# A nanobody against a PepSY domain, swap by swap

A methionine on a helix lay at the centre of this site, within reach of all three binding loops (CDRs) of the starting nanobody. The target was a PepSY domain-containing protein from Elstera. All structures and binding effects here were computed, not measured.

Target sequence: MLRFASAALALTLIAGGASAATLCKPAATPVSEDSVREMLTGKGYKDLKFGKDDGCMEAKGHNAAGKRVEIYIDPANGQIVKVKGE

Starting nanobody: QVQLVESGGGLVQAGGSLRLACIASGRTSLINAMAWFRQAPGKEREFVAAITTYNDKTYYGESVKGRFTISRDNAKNTVYLQMNRLKPEDTAVYFCAADQGLVSNPRNEKNYDFWGQGTQVTVSS

In silico complex, binder last:
Amino acid sequence: MLRFASAALALTLIAGGASAATLCKPAATPVSEDSVREMLTGKGYKDLKFGKDDGCMEAKGHNAAGKRVEIYIDPANGQIVKVKGE
Amino acid sequence: QVQLVESGGGLVQAGGSLRLACIASGRTSLINAMAWFRQAPGKEREFVAAITTYNDKTYYGESVKGRFTISRDNAKNTVYLQMNRLKPEDTAVYFCAADQGLVSNPRNEKNYDFWGQGTQVTVSS
Repeated sequence: MLRFASAALALTLIAGGASAATLCKPAATPVSEDSVREMLTGKGYKDLKFGKDDGCMEAKGHNAAGKRVEIYIDPANGQIVKVKGE
Repeated sequence: QVQLVESGGGLVQAGGSLRLACIASGRTSLINAMAWFRQAPGKEREFVAAITTYNDKTYYGESVKGRFTISRDNAKNTVYLQMNRLKPEDTAVYFCAADQGLVSNPRNEKNYDFWGQGTQVTVSS
């Protein structure tokens, strides 16, 4: 009688820290960059360059006082969710 | 957090005029649209007028176009509804609404996250 010792190889998945929840969720149909630019320009922001960060649409530029800002926009609805630099 | 307080409601004779105001407080710099809706007893809430704050584009319900004017004073965080040539059919509670997103349809009440308590307008025949 051969006893096969099944060594269950427990693959310890290294869950590196708590999964960092992003500030925004990706949107299947995000608001357009053009509509966000119009809104931000109407609020007095200028020199806008768009990117993505933390799941959000990110706009980098200057506020009306000339301070450098980074603006985070929820791509699902166009809400401003964070402003850095103000 | 945005708070909205309506004022200017009351009793007026048919053919008269009334001016409503909606004062916004809290995080008002994030507001992108403000609107008026109305509800008469036993009826669904009806779109009246809207304004997008970043470009001042205006929108009107068909029943009020040409009689009502929406405007705003950004310095006071206030939106106005000038109501002219009032009819008994204009009798309703008027609600101010606001949204901080980009409204795809400013006529749709589901696009507005913040609401006032309403002000009564009564138009007597």

Numbering runs sequentially along each chain, without an antibody scheme. The target offered helical residues S35, V36, E38, M39, G42 and K43, beside a loop running from N77 to I80. Each variant carried swaps in the nanobody and was compared with the parent, the best design up to that point.

## 1. Positions 103 and 113

Versus the parent, V to T at position 103 with D to N at 113 was predicted to bind better. Position 103, in CDR3, had no steady target contact either way, and 113 only grazed target Q79 before and after. The contacts did not explain the gain. This variant became the parent.

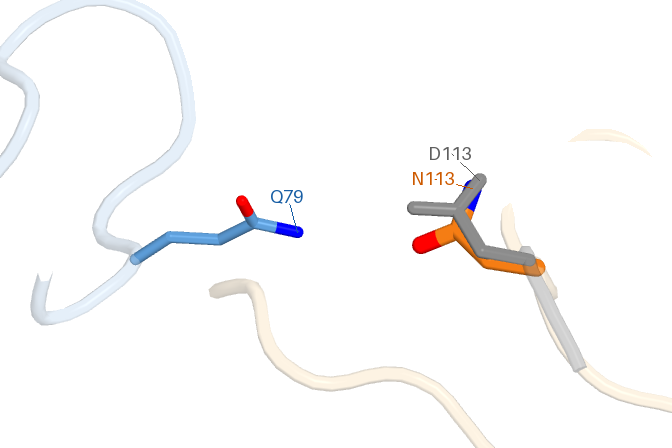
D to N at position 113 near target Q79, with the old side chain gray, the new one orange and target residues blue. In every panel, a dashed line is a polar contact in that particular model; the description keeps to bonds found in a majority of the models.

## 2. Positions 56 and 100

D to G at position 56 with Q to L at 100 probably made no difference to predicted binding. Position 56, in CDR2, stayed clear of the target, while leucine rested against target Q79 as glutamine had. Neither swap was kept.

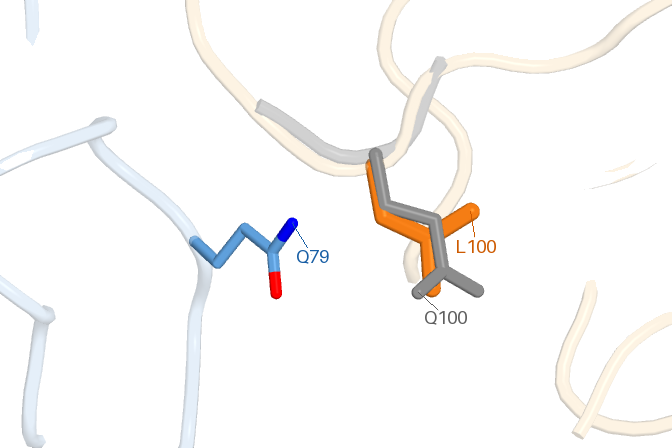
Q to L at position 100, beside target Q79.

## 3. Positions 29 and 54

What S to N at position 29 and Y to K at 54 did to modelled binding was weaken it greatly. In the parent, binder S29 in CDR1 made a backbone hydrogen bond to target K43, and binder Y54 in CDR2 lay across target E38, M39 and G42. The variant could not be placed reliably. Glycine leaves a shallow spot on a helix that a flat ring can cover, and flexible lysine may have suited it poorly.

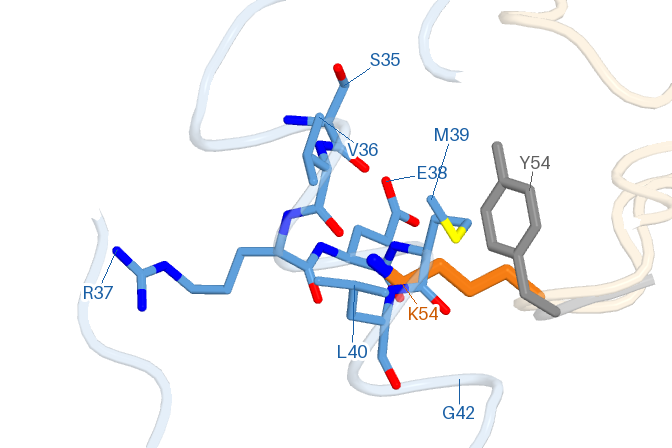
Y to K at position 54, overlaid on the parent's pose, with target S35 through L40 and G42.

## 4. Positions 30, 54 and 113

The binder was changed by L to V at position 30, Y to S at 54 and N to D at 113. Severe impairment of predicted binding followed, with no dependable pose. Binder L30 had leaned on target I80 and Y54 on the helix, so shortening both plausibly removed buried surface.

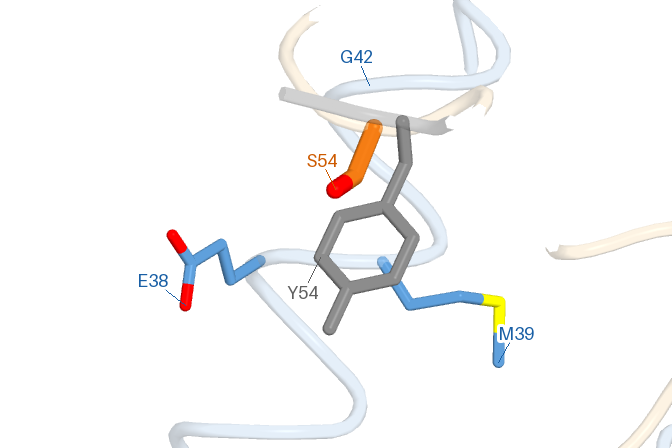
Y to S at position 54, with target E38, M39 and G42.

## 5. Positions 54 and 102

Compared with the parent, Y to F at position 54 with L to F at 102 bound far worse in the model, and its placement was uncertain. Binder L102 in CDR3 had nestled among target S35, V36, M39 and G78, its backbone hydrogen-bonded to that of target N77. A rigid ring might have crowded this hollow, though the hydroxyl lost at 54 could also have mattered.

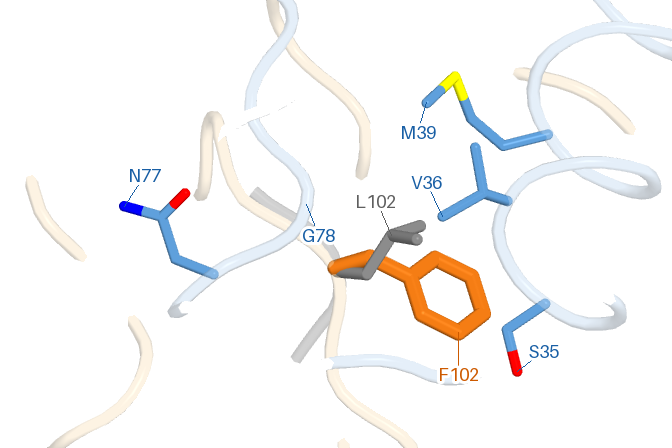
L to F at position 102, among target S35, V36, M39, N77 and G78.

## 6. Positions 52, 55 and 100

T to V at position 52, N to S at 55 and Q to L at 100 probably improved binding, by the computed comparison. Position 52 had no steady contact, and 100 still lay against target Q79. Serine gave up the hydrogen bond from 55 to target E38, and binder N32 stopped packing against target M39. These losses offered no explanation for the gain, but all three swaps were carried forward.

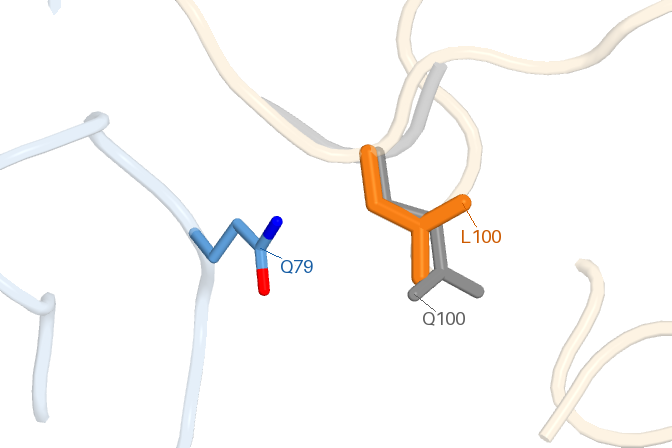
Q to L at position 100, next to target Q79.

## 7. Positions 29 and 32

The effect of S to N at position 29 and N to V at 32 was to weaken predicted binding sharply. The backbone bond from 29 to target K43 survived. Valine at 32 packed against target M39 but lost asparagine's hydrogen bond to K43, suggesting that nonpolar contact was a poor substitute for it.

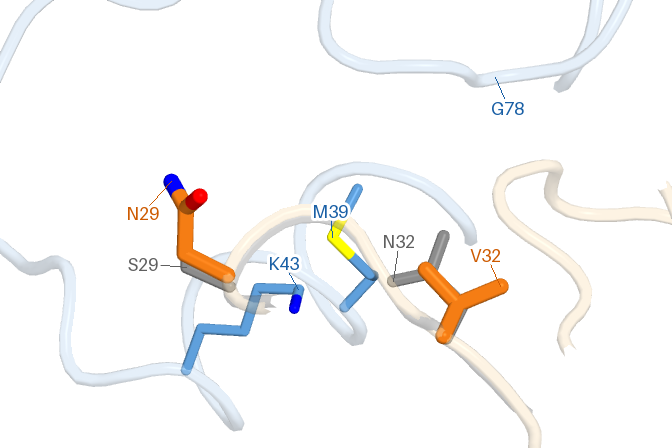
N to V at position 32 and S to N at 29, with target M39, K43 and G78.

## 8. Positions 32, 54 and 102

This variant carried N to I at position 32, Y to M at 54 and L to F at 102. Predicted binding fell steeply, and no trustworthy pose emerged. The swaps removed a polar partner for target K43, took the ring off the helix and enlarged the residue in the hollow. Any of these could have been responsible.

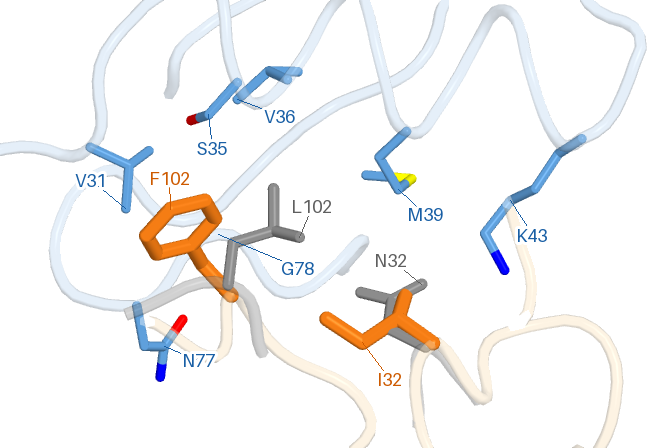
L to F at position 102 and N to I at 32, overlaid on the parent's pose, with target V31, S35, V36, M39, K43, N77 and G78.

## 9. Positions 29, 54 and 100

Against the parent, S to I at position 29, Y to P at 54 and L to Q at 100 gave far worse predicted binding. The model found no convincing placement. Proline could hardly have covered the helix as tyrosine did, and it may also have distorted CDR2.

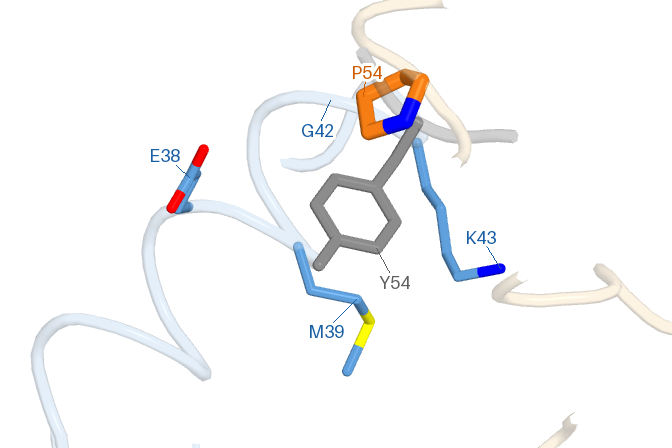
Y to P at position 54, overlaid on the parent's pose, with target E38, M39, G42 and K43.

## 10. Positions 29 and 55

S to D at position 29 with S to N at 55 probably left predicted binding unchanged. Aspartate preserved the backbone bond to target K43, as a main-chain contact can when the side chain changes. Asparagine restored the hydrogen bond to target E38 without evident net benefit. The parent stayed.

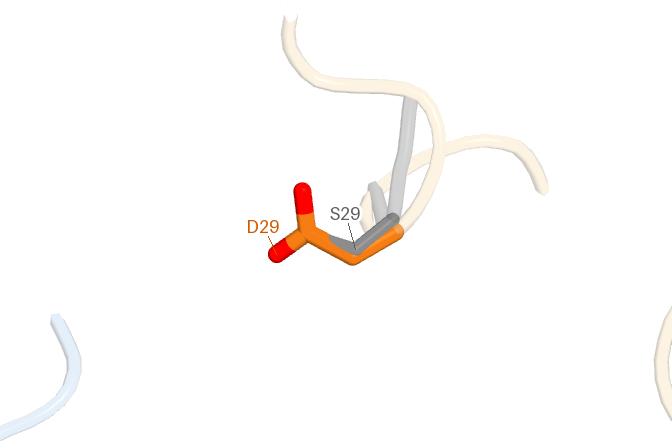
S to D at position 29, with no target residue close enough to draw.

## 11. Positions 55, 57, 99 and 106

What S to N at position 55, K to R at 57, D to L at 99 and P to Y at 106 did to computed binding was strengthen it. Binder N55 regained its bond to target E38, and binder N32 again packed against target M39. The other swapped positions had no steady contact. Since that E38 bond had also returned in variant 10 without a gain, indirect effects on loop shape may have contributed. This became the parent.

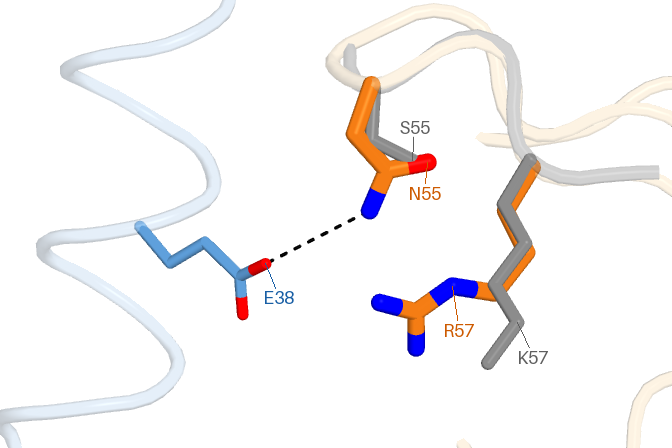
S to N at position 55 and K to R at 57, with target E38.

## 12. Positions 54, 101 and 102

The binder received Y to F at position 54, G to F at 101 and L to E at 102. A large predicted impairment followed, with no reliable pose. Binder G101 had skimmed target N77, G78 and Q79, perhaps leaving little room for a ring. Glutamate at 102 would also have brought a charge, costly to bury, against target V36 and M39.

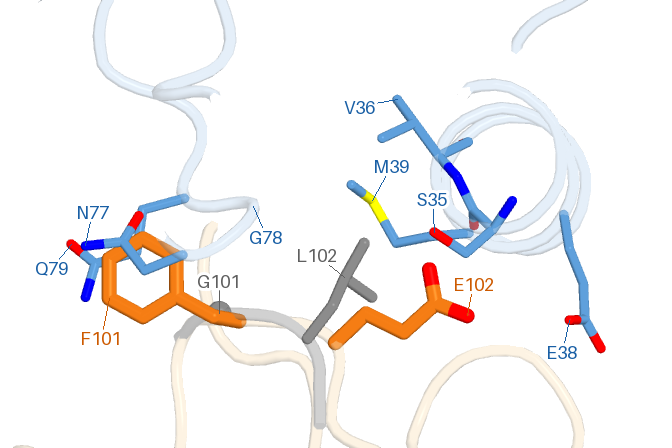
G to F at position 101 and L to E at 102, overlaid on the parent's pose, with target S35, V36, E38, M39, N77, G78 and Q79.

## 13. Positions 100 and 101

Versus the parent, L to F at position 100 with G to Y at 101 was expected to bind worse. Phenylalanine kept the contact with target Q79, and tyrosine added packing against target N77 and Q79, but binder N32 lost its packing on target M39. The extra bulk may have disturbed the neighbouring fit.

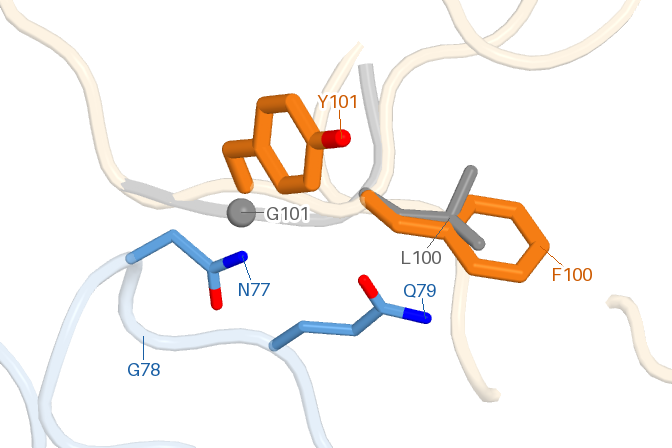
G to Y at position 101 and L to F at 100, with target N77, G78 and Q79.

## 14. Positions 32, 55, 100 and 102

N to Y at position 32, N to A at 55, L to D at 100 and L to I at 102 probably impaired modelled binding. Tyrosine packed against target M39, K43 and G78 and hydrogen-bonded to the backbone of G78 and I80. Aspartate bonded to target Q79, isoleucine stayed in the hollow, and binder R57 formed a salt bridge with target E38.

However, positions 32 and 55 lost their hydrogen bonds to target K43 and E38. Binder L30 left target I80, and binder I31 lost its backbone bond to K43. The new contacts apparently did not repay the disruption of CDR1.

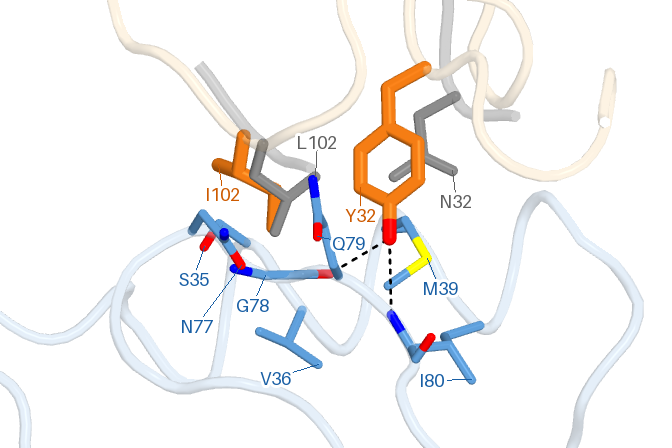
L to I at position 102 and N to Y at 32, with target S35, V36, M39 and N77 through I80.

## 15. Positions 53, 54 and 100

The effect of T to D at position 53, Y to K at 54 and L to S at 100 was to weaken predicted binding greatly. Lysine formed a salt bridge with target E38, but the pose shifted, the tyrosine's packing disappeared and binder N55 lost its bond to E38. Serine merely brushed the target loop, and 53 had no steady contact. An exposed charge pair seemed a poor exchange for covering the helix.

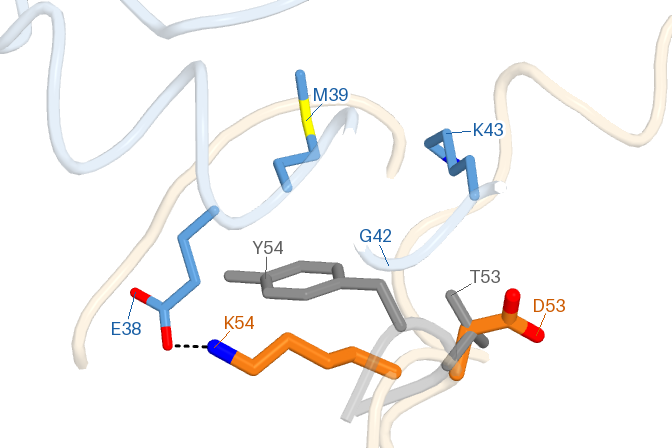
Y to K at position 54 and T to D at 53, with target E38, M39, G42 and K43.

## 16. Positions 30, 54, 101 and 102

The swaps were L to Y at position 30, Y to L at 54, G to S at 101 and L to V at 102. Predicted binding was badly impaired. Tyrosine at 30 added target V83, and serine packed against target N77 and bonded to Q79. Yet leucine at 54 reached only target G42, and valine no longer reached target V36. Binder N32 lost its M39 packing and N55 its E38 bond. Thinner coverage of the helix was a plausible cause.

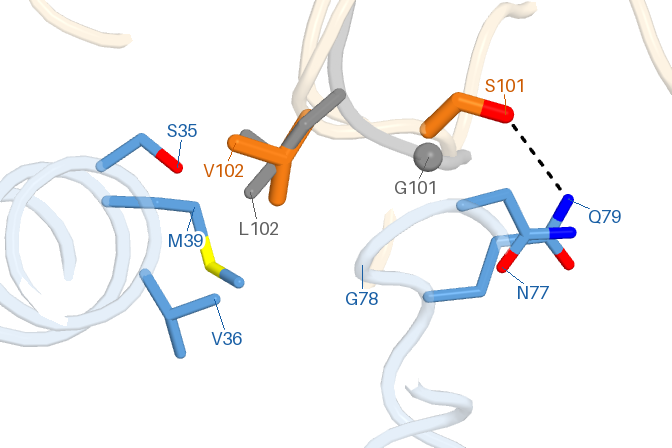
L to V at position 102 and G to S at 101, with target S35, V36, M39, N77, G78 and Q79.

## 17. Positions 31, 32, 100 and 101

Relative to the parent, I to N at position 31, N to D at 32, L to Y at 100 and G to N at 101 gave much worse computed binding. Position 31 kept its backbone bond to target K43, and 100 stayed against target Q79. Aspartate formed a salt bridge with K43 but left target M39, while asparagine at 101 packed against target N77. Burying a charge or losing glycine's flexibility may have been costly, but the contacts did not settle it.

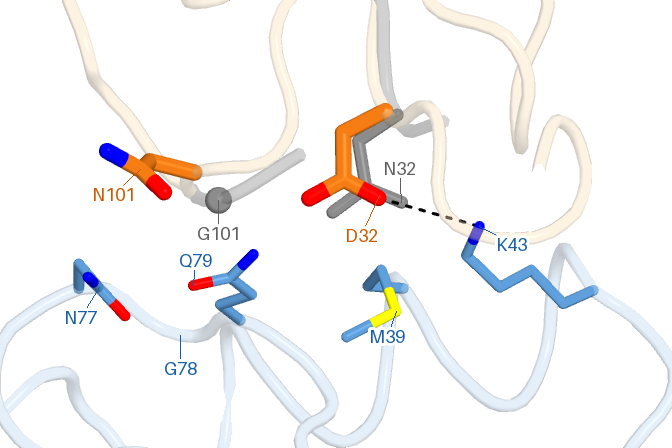
N to D at position 32 and G to N at 101, with target M39, K43, N77, G78 and Q79.

## 18. Positions 29, 30, 55 and 102

S to A at position 29, L to F at 30, N to R at 55 and L to I at 102 probably made no difference to predicted binding. Alanine kept the backbone bond to target K43, phenylalanine touched target V83 as well as I80, and arginine formed a salt bridge with target E38. Isoleucine reproduced leucine's contacts, suggesting that the hollow accepted an aliphatic residue of equal size. The parent was retained.

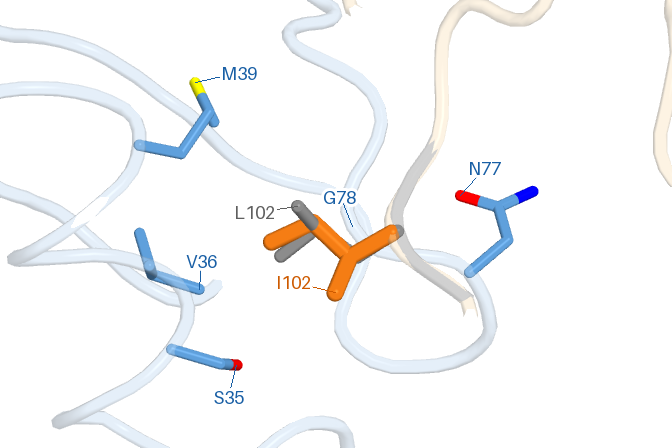
L to I at position 102, among target S35, V36, M39, N77 and G78.

## What the target asked of a binder

Variant 11 was the best overall, with a confidently modelled interface and far better predicted binding than the start. It differed by V52, R57, L99, L100, T103, Y106 and N113. Of these, only L100 steadily touched the target, so the gains may have been largely indirect.

Final nanobody: QVQLVESGGGLVQAGGSLRLACIASGRTSLINAMAWFRQAPGKEREFVAAIVTYNDRTYYGESVKGRFTISRDNAKNTVYLQMNRLKPEDTAVYFCAALLGLTSNYRNEKNYNFWGQGTQVTVSS

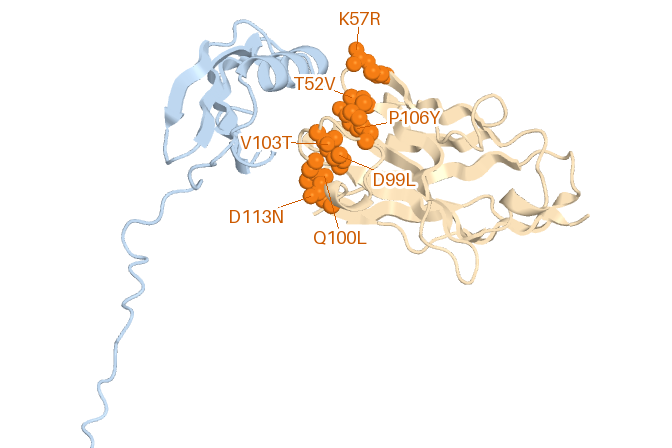
The final complex, with the target pale blue, the binder pale orange and side chains that differ from the start as orange spheres.

The predictions favored tyrosine at binder position 54, spread over target E38, M39 and G42. At 102 they favored leucine, or possibly isoleucine, in the hollow formed by target S35, V36, M39 and G78, with a backbone bond to N77. They also favored asparagine at 32, bonded to target K43, and glycine at 101 beside the target loop. Every variant that replaced Y54, N32 or G101 fared worse, although none of those swaps was tested alone.

Elsewhere the predictions allowed more freedom. Binder positions 29 and 31 held target K43 through the backbone, and 29 accepted serine, alanine or aspartate. Position 30 took leucine or phenylalanine against target I80, 55 took asparagine, serine or arginine near target E38, and 100 took leucine or glutamine against target Q79. The predictions argued against a ring, a charge or a shorter side chain at 102, and against trading the packing around target M39 for new salt bridges or extra contacts at the rim.